The target is a bacterial DUF167 domain-containing protein, and the binder is a nanobody.

Target sequence: MLTIKVKVLTNTKEESIEQLSSGEYKIKTRSKPISGDANCSVIRIISKHFKVKERDISIKIGQRSNSKIVQIEDGIEK
Starting binder sequence: DVQLQESGGGLVQAGGSLRLSCAASGSINDNFSVGWWRQAPGKEREFVARITKKGNIYLADSVKGRFTISIDSAENTLALQMNRLKPEDTAVYYCFALRSGEYWGQGTQVTVSS

Every structure and every change in binding described here is computed; none has been measured.

### Trial 1: phenylalanine 32 to arginine, leucine 98 to tryptophan

With phenylalanine 32 changed to arginine and leucine 98 to tryptophan, binding to the target is presumably much reduced, so the working design stays as it was. Residues are counted sequentially along each chain. Phe32, in the binder's CDR1, lies against the target's Met1, Leu2, Val52, Ile72, Glu73 and Asp74. Leu98, in CDR3, rests on the target's Leu2 and Phe50. With both replaced, the model can't place either new side chain reliably. The loss of the aromatic ring at 32 may be part of the problem, but the pair can't be separated here.

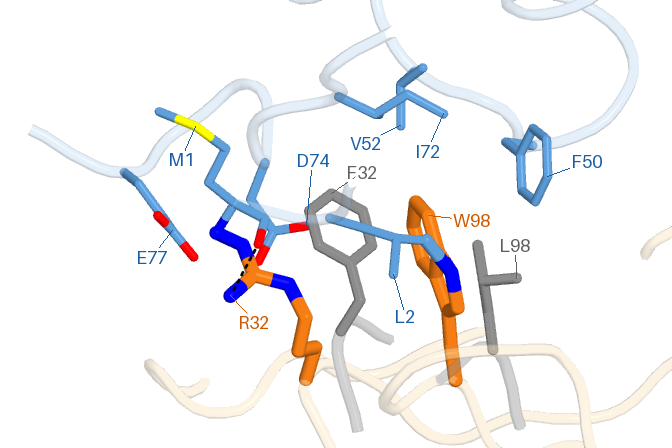
The changes of phenylalanine 32 to arginine and leucine 98 to tryptophan, old side chains in gray and new ones in orange, with target residues including Met1, Leu2, Phe50 and Asp74 in blue. In every panel, a dashed line is a polar contact in that particular model; the discussion ignores those that don't recur across predictions.

### Trial 2: threonine 52 to asparagine, glutamate 102 to serine

After threonine 52 becomes asparagine and glutamate 102 becomes serine, the binder is predicted to show a loss in affinity relative to the working design, which is kept. Thr52, in CDR2, hydrogen-bonds to the target's Asp74 and packs against it. Glu102, in CDR3, does more: its backbone hydrogen-bonds to Gln19, its side chain hydrogen-bonds to Tyr25 and His49, and it lies against all three and Phe50. Neither replacement has a dependable modelled position. Serine is probably too small to cover what glutamate covered, though the asparagine may also contribute.

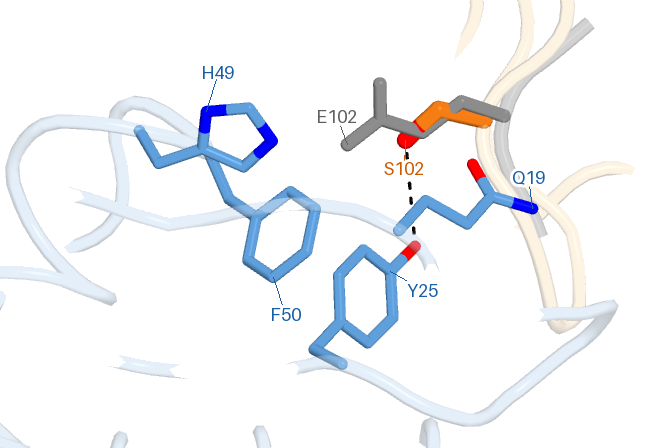
The change of glutamate 102 to serine, with the target's Gln19, Tyr25, His49 and Phe50.

### Trial 3: phenylalanine 32 to valine, tyrosine 58 to glutamate

The variant with phenylalanine 32 changed to valine and tyrosine 58 to glutamate looks, by prediction, like a much worse binder than the working design, and it is set aside. Phe32 is the CDR1 residue surrounded by Met1, Leu2, Val52, Ile72, Glu73 and Asp74 of the target. Tyr58, in CDR2, packs against the target's Lys51. Neither new side chain can be placed with any certainty. Valine is still greasy, but it is smaller than phenylalanine and has no ring, so it likely covers less of that surface. How much the glutamate matters is left open.

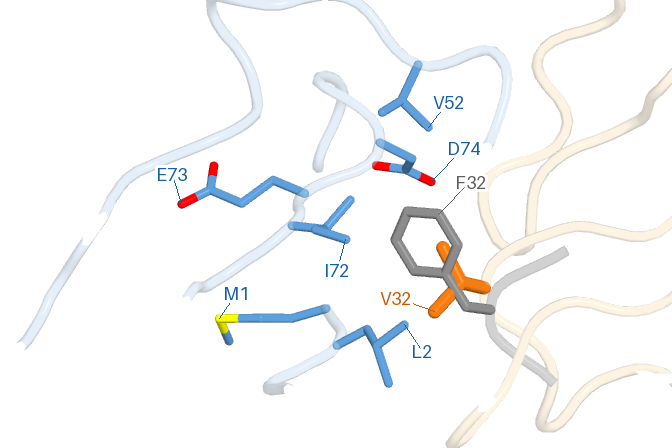
The change of phenylalanine 32 to valine, with the target's Met1, Leu2, Val52, Ile72, Glu73 and Asp74.

### Trial 4: lysine 53 to arginine

Given the change of lysine 53 to arginine, the model would expect binding that is essentially unaltered, and the working design is retained. Lys53 is in CDR2, and its backbone hydrogen-bonds to the target's Asp74. With arginine there, that bond is no longer seen, and only light contact with Met1 and Asp74 remains. The positive charge next to an acidic residue is preserved, which may be why so little changes.

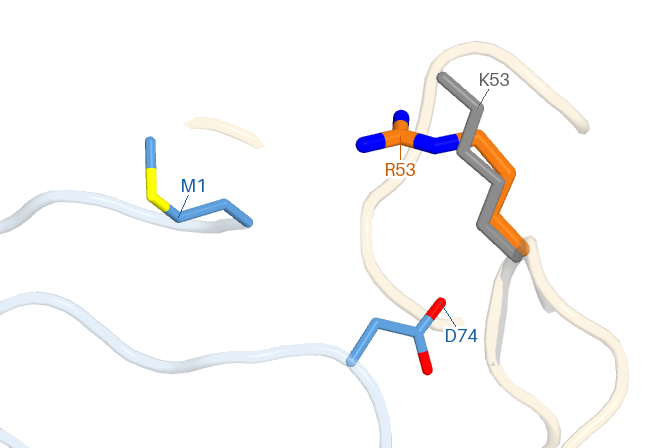
The change of lysine 53 to arginine, with the target's Met1 and Asp74.

### Trial 5: glycine 101 to asparagine

Owing to the change of glycine 101 to asparagine, the complex is predicted neither to strengthen nor to weaken noticeably, and the working design stands. Gly101, in CDR3, has no side chain and makes only slight contact with the target's Gln19, Ser22, Gly23 and Tyr25. Asparagine hydrogen-bonds to Gln19 and packs against Ser22. Meanwhile the neighboring Glu102 of the binder gives up its packing against Gln19, and this loss may offset the gain.

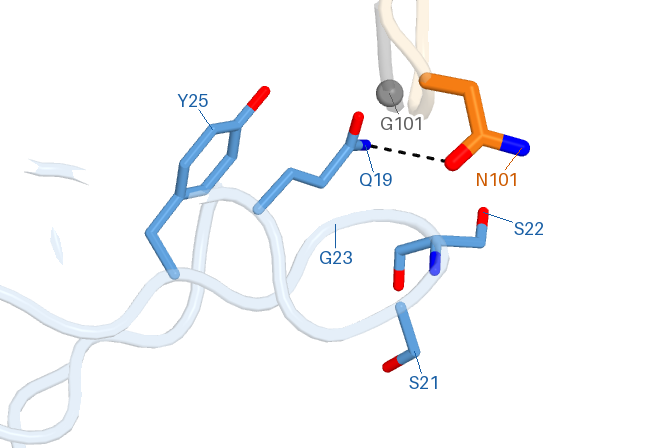
The change of glycine 101 to asparagine, with the target's Gln19, Ser21, Ser22, Gly23 and Tyr25.

### Trial 6: arginine 99 to histidine

With arginine 99 changed to histidine, binding to the target is presumably maintained at about the same level, and the working design isn't replaced. Arg99 belongs to CDR3 but only grazes the target's Leu2, and histidine does the same. Elsewhere, the binder's Arg50 now packs against Lys51 and its Asn56 against Ile76, with no clear predicted benefit. A side chain with so little contact probably has little influence, whichever of the two it is.

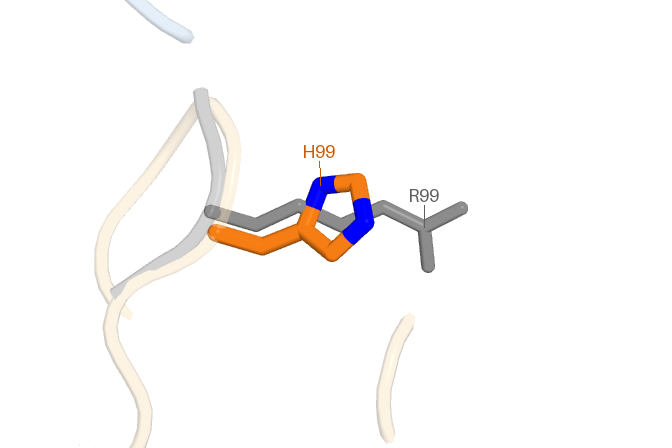
The change of arginine 99 to histidine, with no target residue close enough to be drawn.

### Trial 7: tyrosine 58 to leucine

After the change of tyrosine 58 to leucine, the binder is predicted to show a gain in affinity over the working design, and leucine 58 is carried forward. Tyr58 packs against the target's Lys51 from CDR2. Leucine, smaller and without the ring or hydroxyl, touches Lys51 only lightly in this model. On contacts alone that looks like a loss, so they don't explain the improvement.

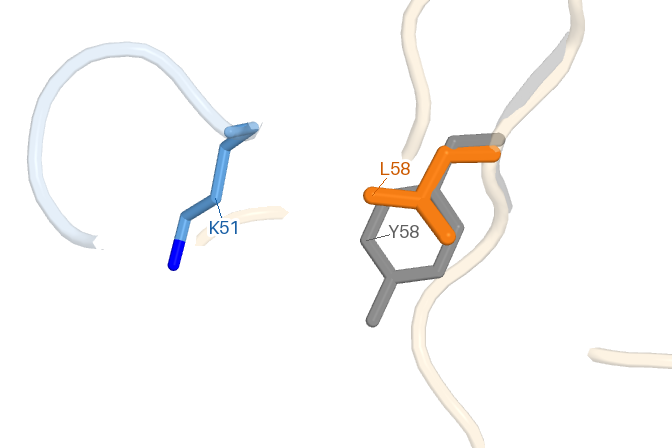
The change of tyrosine 58 to leucine, with the target's Lys51.

### Trial 8: leucine 98 to isoleucine

The variant with leucine 98 changed to isoleucine looks, by prediction, like a worse binder than the working design, which keeps its leucine. Leu98 rests on both Leu2 and Phe50 of the target. Isoleucine keeps the contact with Phe50 but loses the one with Leu2. The two side chains are equally greasy and contain the same atoms, so the difference probably lies in shape: isoleucine branches closer to the backbone.

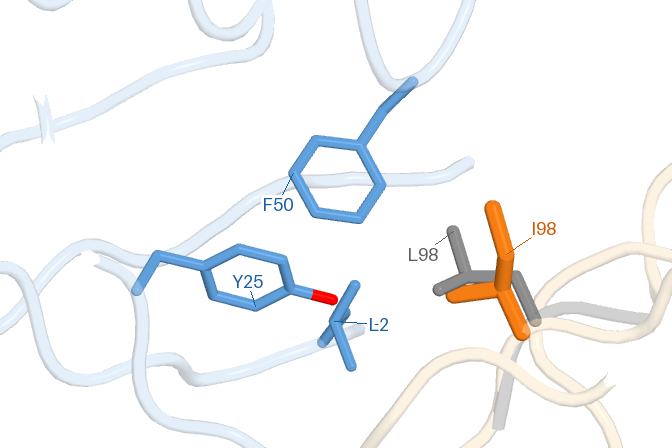
The change of leucine 98 to isoleucine, with the target's Leu2, Tyr25 and Phe50.

### Trial 9: glycine 101 to leucine

Given the change of glycine 101 to leucine, the model would expect binding that is much the same, and glycine stays in the working design. Here the backbone of Gly101 hydrogen-bonds to the target's Ser22; leucine packs against Ser22 instead. Around it, the binder's Arg50 gains packing against Lys51 and the backbone of Ser100 gains a hydrogen bond to Gln19, while Glu102 loses its packing against Gln19. Leucine's side chain can't hydrogen-bond to the polar residues nearby, which may limit what it adds.

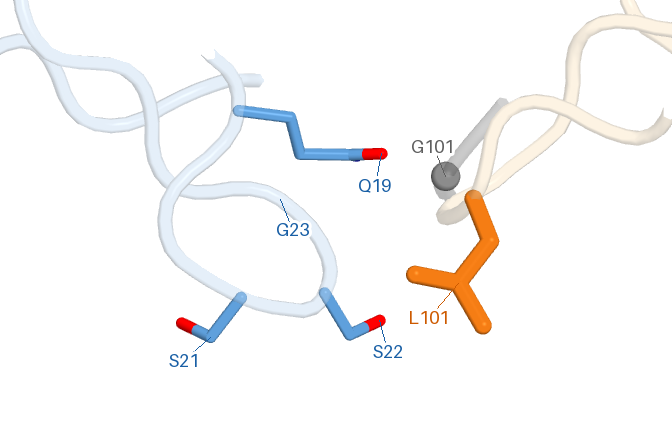
The change of glycine 101 to leucine, with the target's Gln19, Ser21, Ser22 and Gly23.

### Trial 10: tyrosine 103 to phenylalanine

Owing to the change of tyrosine 103 to phenylalanine, the complex is expected to stay about as strong as before, and the working design is unchanged. Tyr103, near the end of CDR3, just reaches the target's Ser22. Phenylalanine differs only in lacking the hydroxyl, and it has no lasting contact with the target. There was little contact to lose, which probably accounts for the small effect.

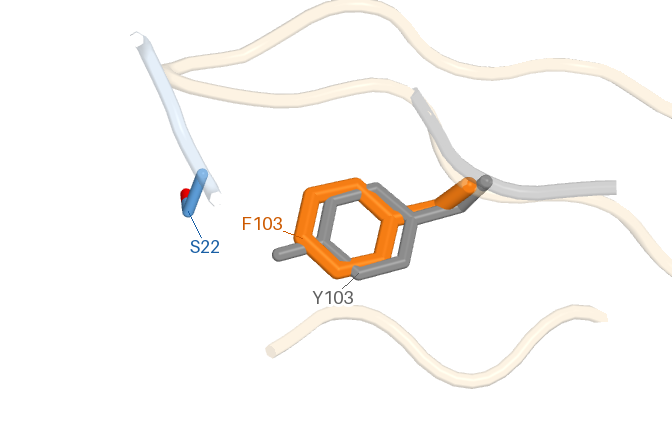
The change of tyrosine 103 to phenylalanine, with the target's Ser22.

### Trial 11: asparagine 31 to phenylalanine, leucine 98 to proline

With asparagine 31 changed to phenylalanine and leucine 98 to proline, binding to the target is presumably much reduced, and neither change is kept. Residue 31, in CDR1, has no lasting contact with the target before or after. At 98, proline still packs against Phe50 but loses Leu2. Proline also stiffens the backbone, which could disturb the CDR3 loop. That makes it the likelier culprit, but the trial doesn't separate the two changes.

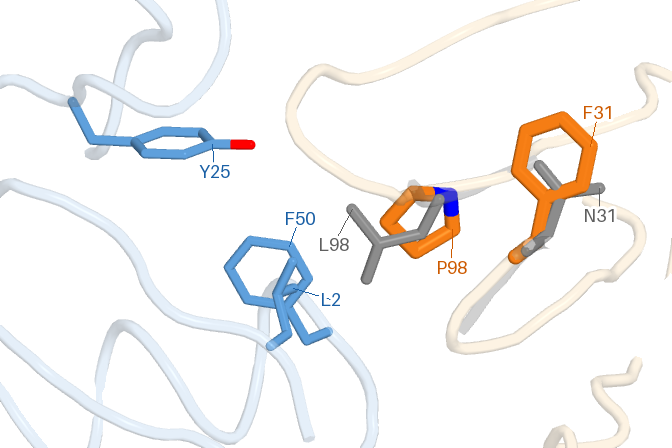
The changes of leucine 98 to proline and asparagine 31 to phenylalanine, with the target's Leu2, Tyr25 and Phe50.

### Trial 12: serine 100 to proline

After the change of serine 100 to proline, the binder is predicted to show near parity in affinity with the working design, which keeps its serine. Ser100, in CDR3, hydrogen-bonds to the target's Ser22 and pairs backbone to backbone with Gly23. Proline gives up both bonds. In return it packs against Leu2 and Gly23, and its backbone hydrogen-bonds to Tyr25. Greasy contact seems to replace polar contact at roughly equal value.

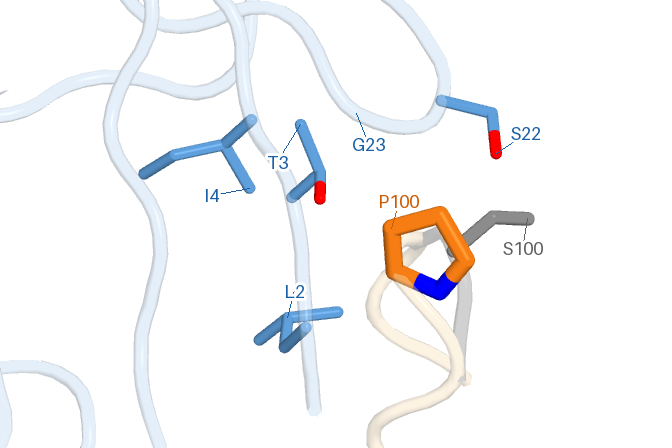
The change of serine 100 to proline, with the target's Leu2, Thr3, Ile4, Ser22 and Gly23.

### Trial 13: asparagine 56 to arginine

The variant with asparagine 56 changed to arginine looks, by prediction, like neither a better nor a worse binder than the working design, so asparagine remains. Asn56, in CDR2, hydrogen-bonds to the target's Asp74 and to the backbone of Gly75. Arginine forms a salt bridge with Asp74, hydrogen-bonds to that residue's backbone and packs against Gly75. The opposite charges suit each other, but the new bonds replace good ones, which may be why there is no net gain.

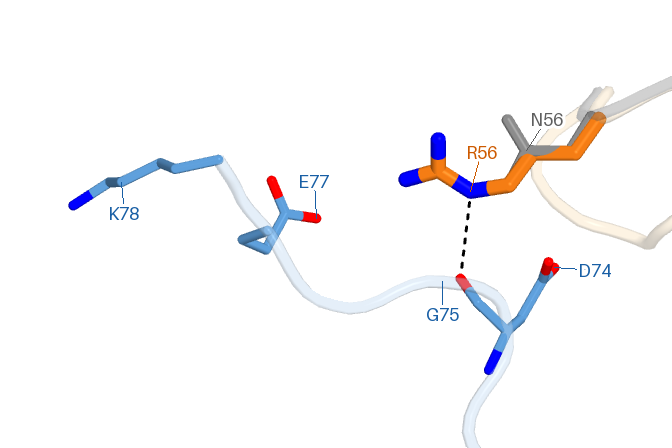
The change of asparagine 56 to arginine, with the target's Asp74, Gly75, Glu77 and Lys78.

### Trial 14: serine 100 to leucine, glutamate 102 to tyrosine

Given the changes of serine 100 to leucine and glutamate 102 to tyrosine, the model would expect binding that is improved, and both are carried forward. Leu100 exchanges serine's hydrogen bonds with Ser22 and Gly23 for packing against those residues, plus a backbone hydrogen bond to Tyr25. Tyr102 gives up glutamate's contacts with Gln19 and Tyr25, but it hydrogen-bonds to the backbone of His49 and lies against His49 and Phe50. A large aromatic side chain plausibly suits those two ring-bearing residues. The two changes came together, so neither can claim the gain.

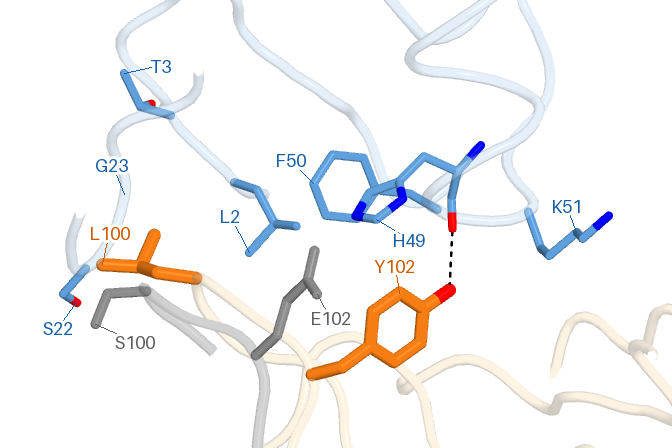
The changes of glutamate 102 to tyrosine and serine 100 to leucine, with target residues including Leu2, Ser22, Gly23, His49 and Phe50.

### Trial 15: glycine 101 to glutamine

Owing to the change of glycine 101 to glutamine, the complex is predicted to strengthen, and glutamine joins the working design. Gly101 by now only brushes the target's Gln19 and Tyr25. Glutamine hydrogen-bonds to both Gln19 and Ser22 and packs against Gln19. Next to it, the binder's Leu100 gains a backbone-to-backbone hydrogen bond with Gly23 but loses its packing against Ser22. A long polar side chain is probably a good match for two polar neighbors.

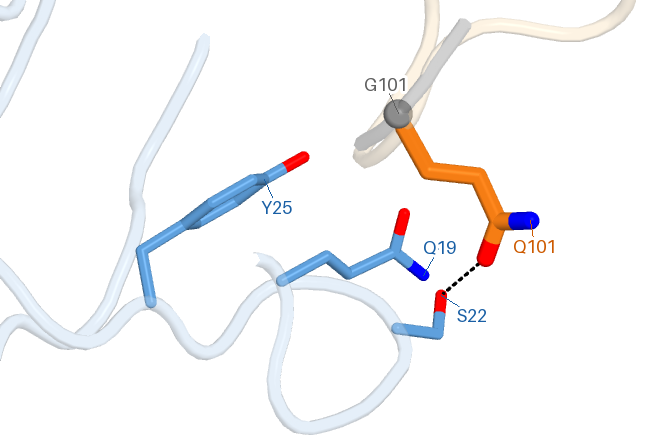
The change of glycine 101 to glutamine, with the target's Gln19, Ser22 and Tyr25.

### Trial 16: phenylalanine 32 to isoleucine, asparagine 56 to glutamine

With phenylalanine 32 changed to isoleucine and asparagine 56 to glutamine, binding to the target is presumably much reduced, and the working design is left alone. Phe32 still has its full set of contacts with Met1, Leu2, Val52, Ile72, Glu73 and Asp74. Asn56 hydrogen-bonds to Asp74 and the backbone of Gly75, and packs against Glu77. Neither replacement settles into a reliable modelled position. Isoleucine is greasy but not aromatic, so the missing ring may matter, though glutamine's share is unknown.

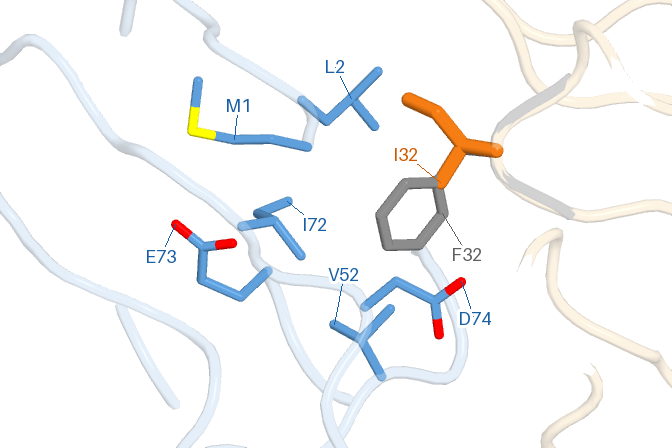
The change of phenylalanine 32 to isoleucine, laid onto the earlier design's pose, with the target's Met1, Leu2, Val52, Ile72, Glu73 and Asp74.

### The best design

The best design is the one left by trial 15. It carries leucine 58, leucine 100, glutamine 101 and tyrosine 102, and its predicted binding is far stronger than that of the starting nanobody.

Final binder sequence: DVQLQESGGGLVQAGGSLRLSCAASGSINDNFSVGWWRQAPGKEREFVARITKKGNILLADSVKGRFTISIDSAENTLALQMNRLKPEDTAVYYCFALRLQYYWGQGTQVTVSS

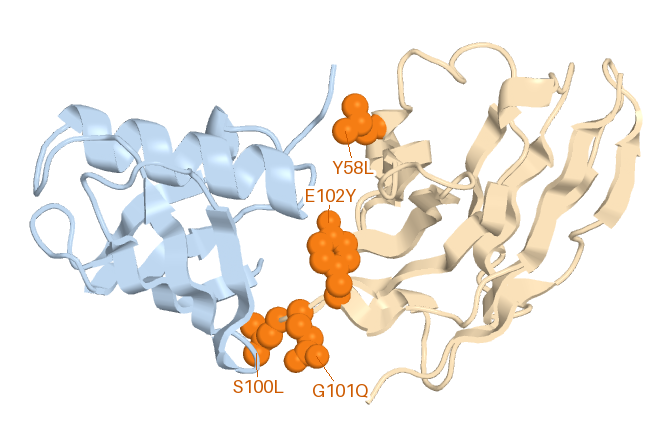
The whole final complex, with the target in pale blue, the binder in pale orange and the side chains that differ from the start as orange spheres.

### What this target wants from a binder

The predictions favor a greasy, aromatic anchor at position 32, set among Met1, Leu2, Val52 and Ile72 of the target. Arginine, valine and isoleucine all accompany large predicted losses there, though always alongside a second change. Position 98 favors leucine, which reaches both Leu2 and Phe50. Isoleucine alone is predicted to be worse, and the pairs containing tryptophan or proline much worse.

CDR2 meets the acidic Asp74 with polar and positively charged residues: Thr52, Lys53, Lys54 and Asn56. Arginine is tolerated at 53 and at 56, with no predicted gain. At 58, leucine is favored over tyrosine for reasons the contacts don't show, and glutamate appears only in a failed pair.

In CDR3, position 101 favors a long polar side chain that can bond to Gln19 and Ser22; asparagine and leucine there are predicted to be no better than glycine. Leucine 100 and tyrosine 102 are favored as a pair, with their separate shares unknown. Proline at 100 is merely tolerated, and a small serine at 102 is best avoided, though it was tried only alongside a change at 52. Positions 99 and 103 barely meet the target, and the changes tried there are predicted to matter little.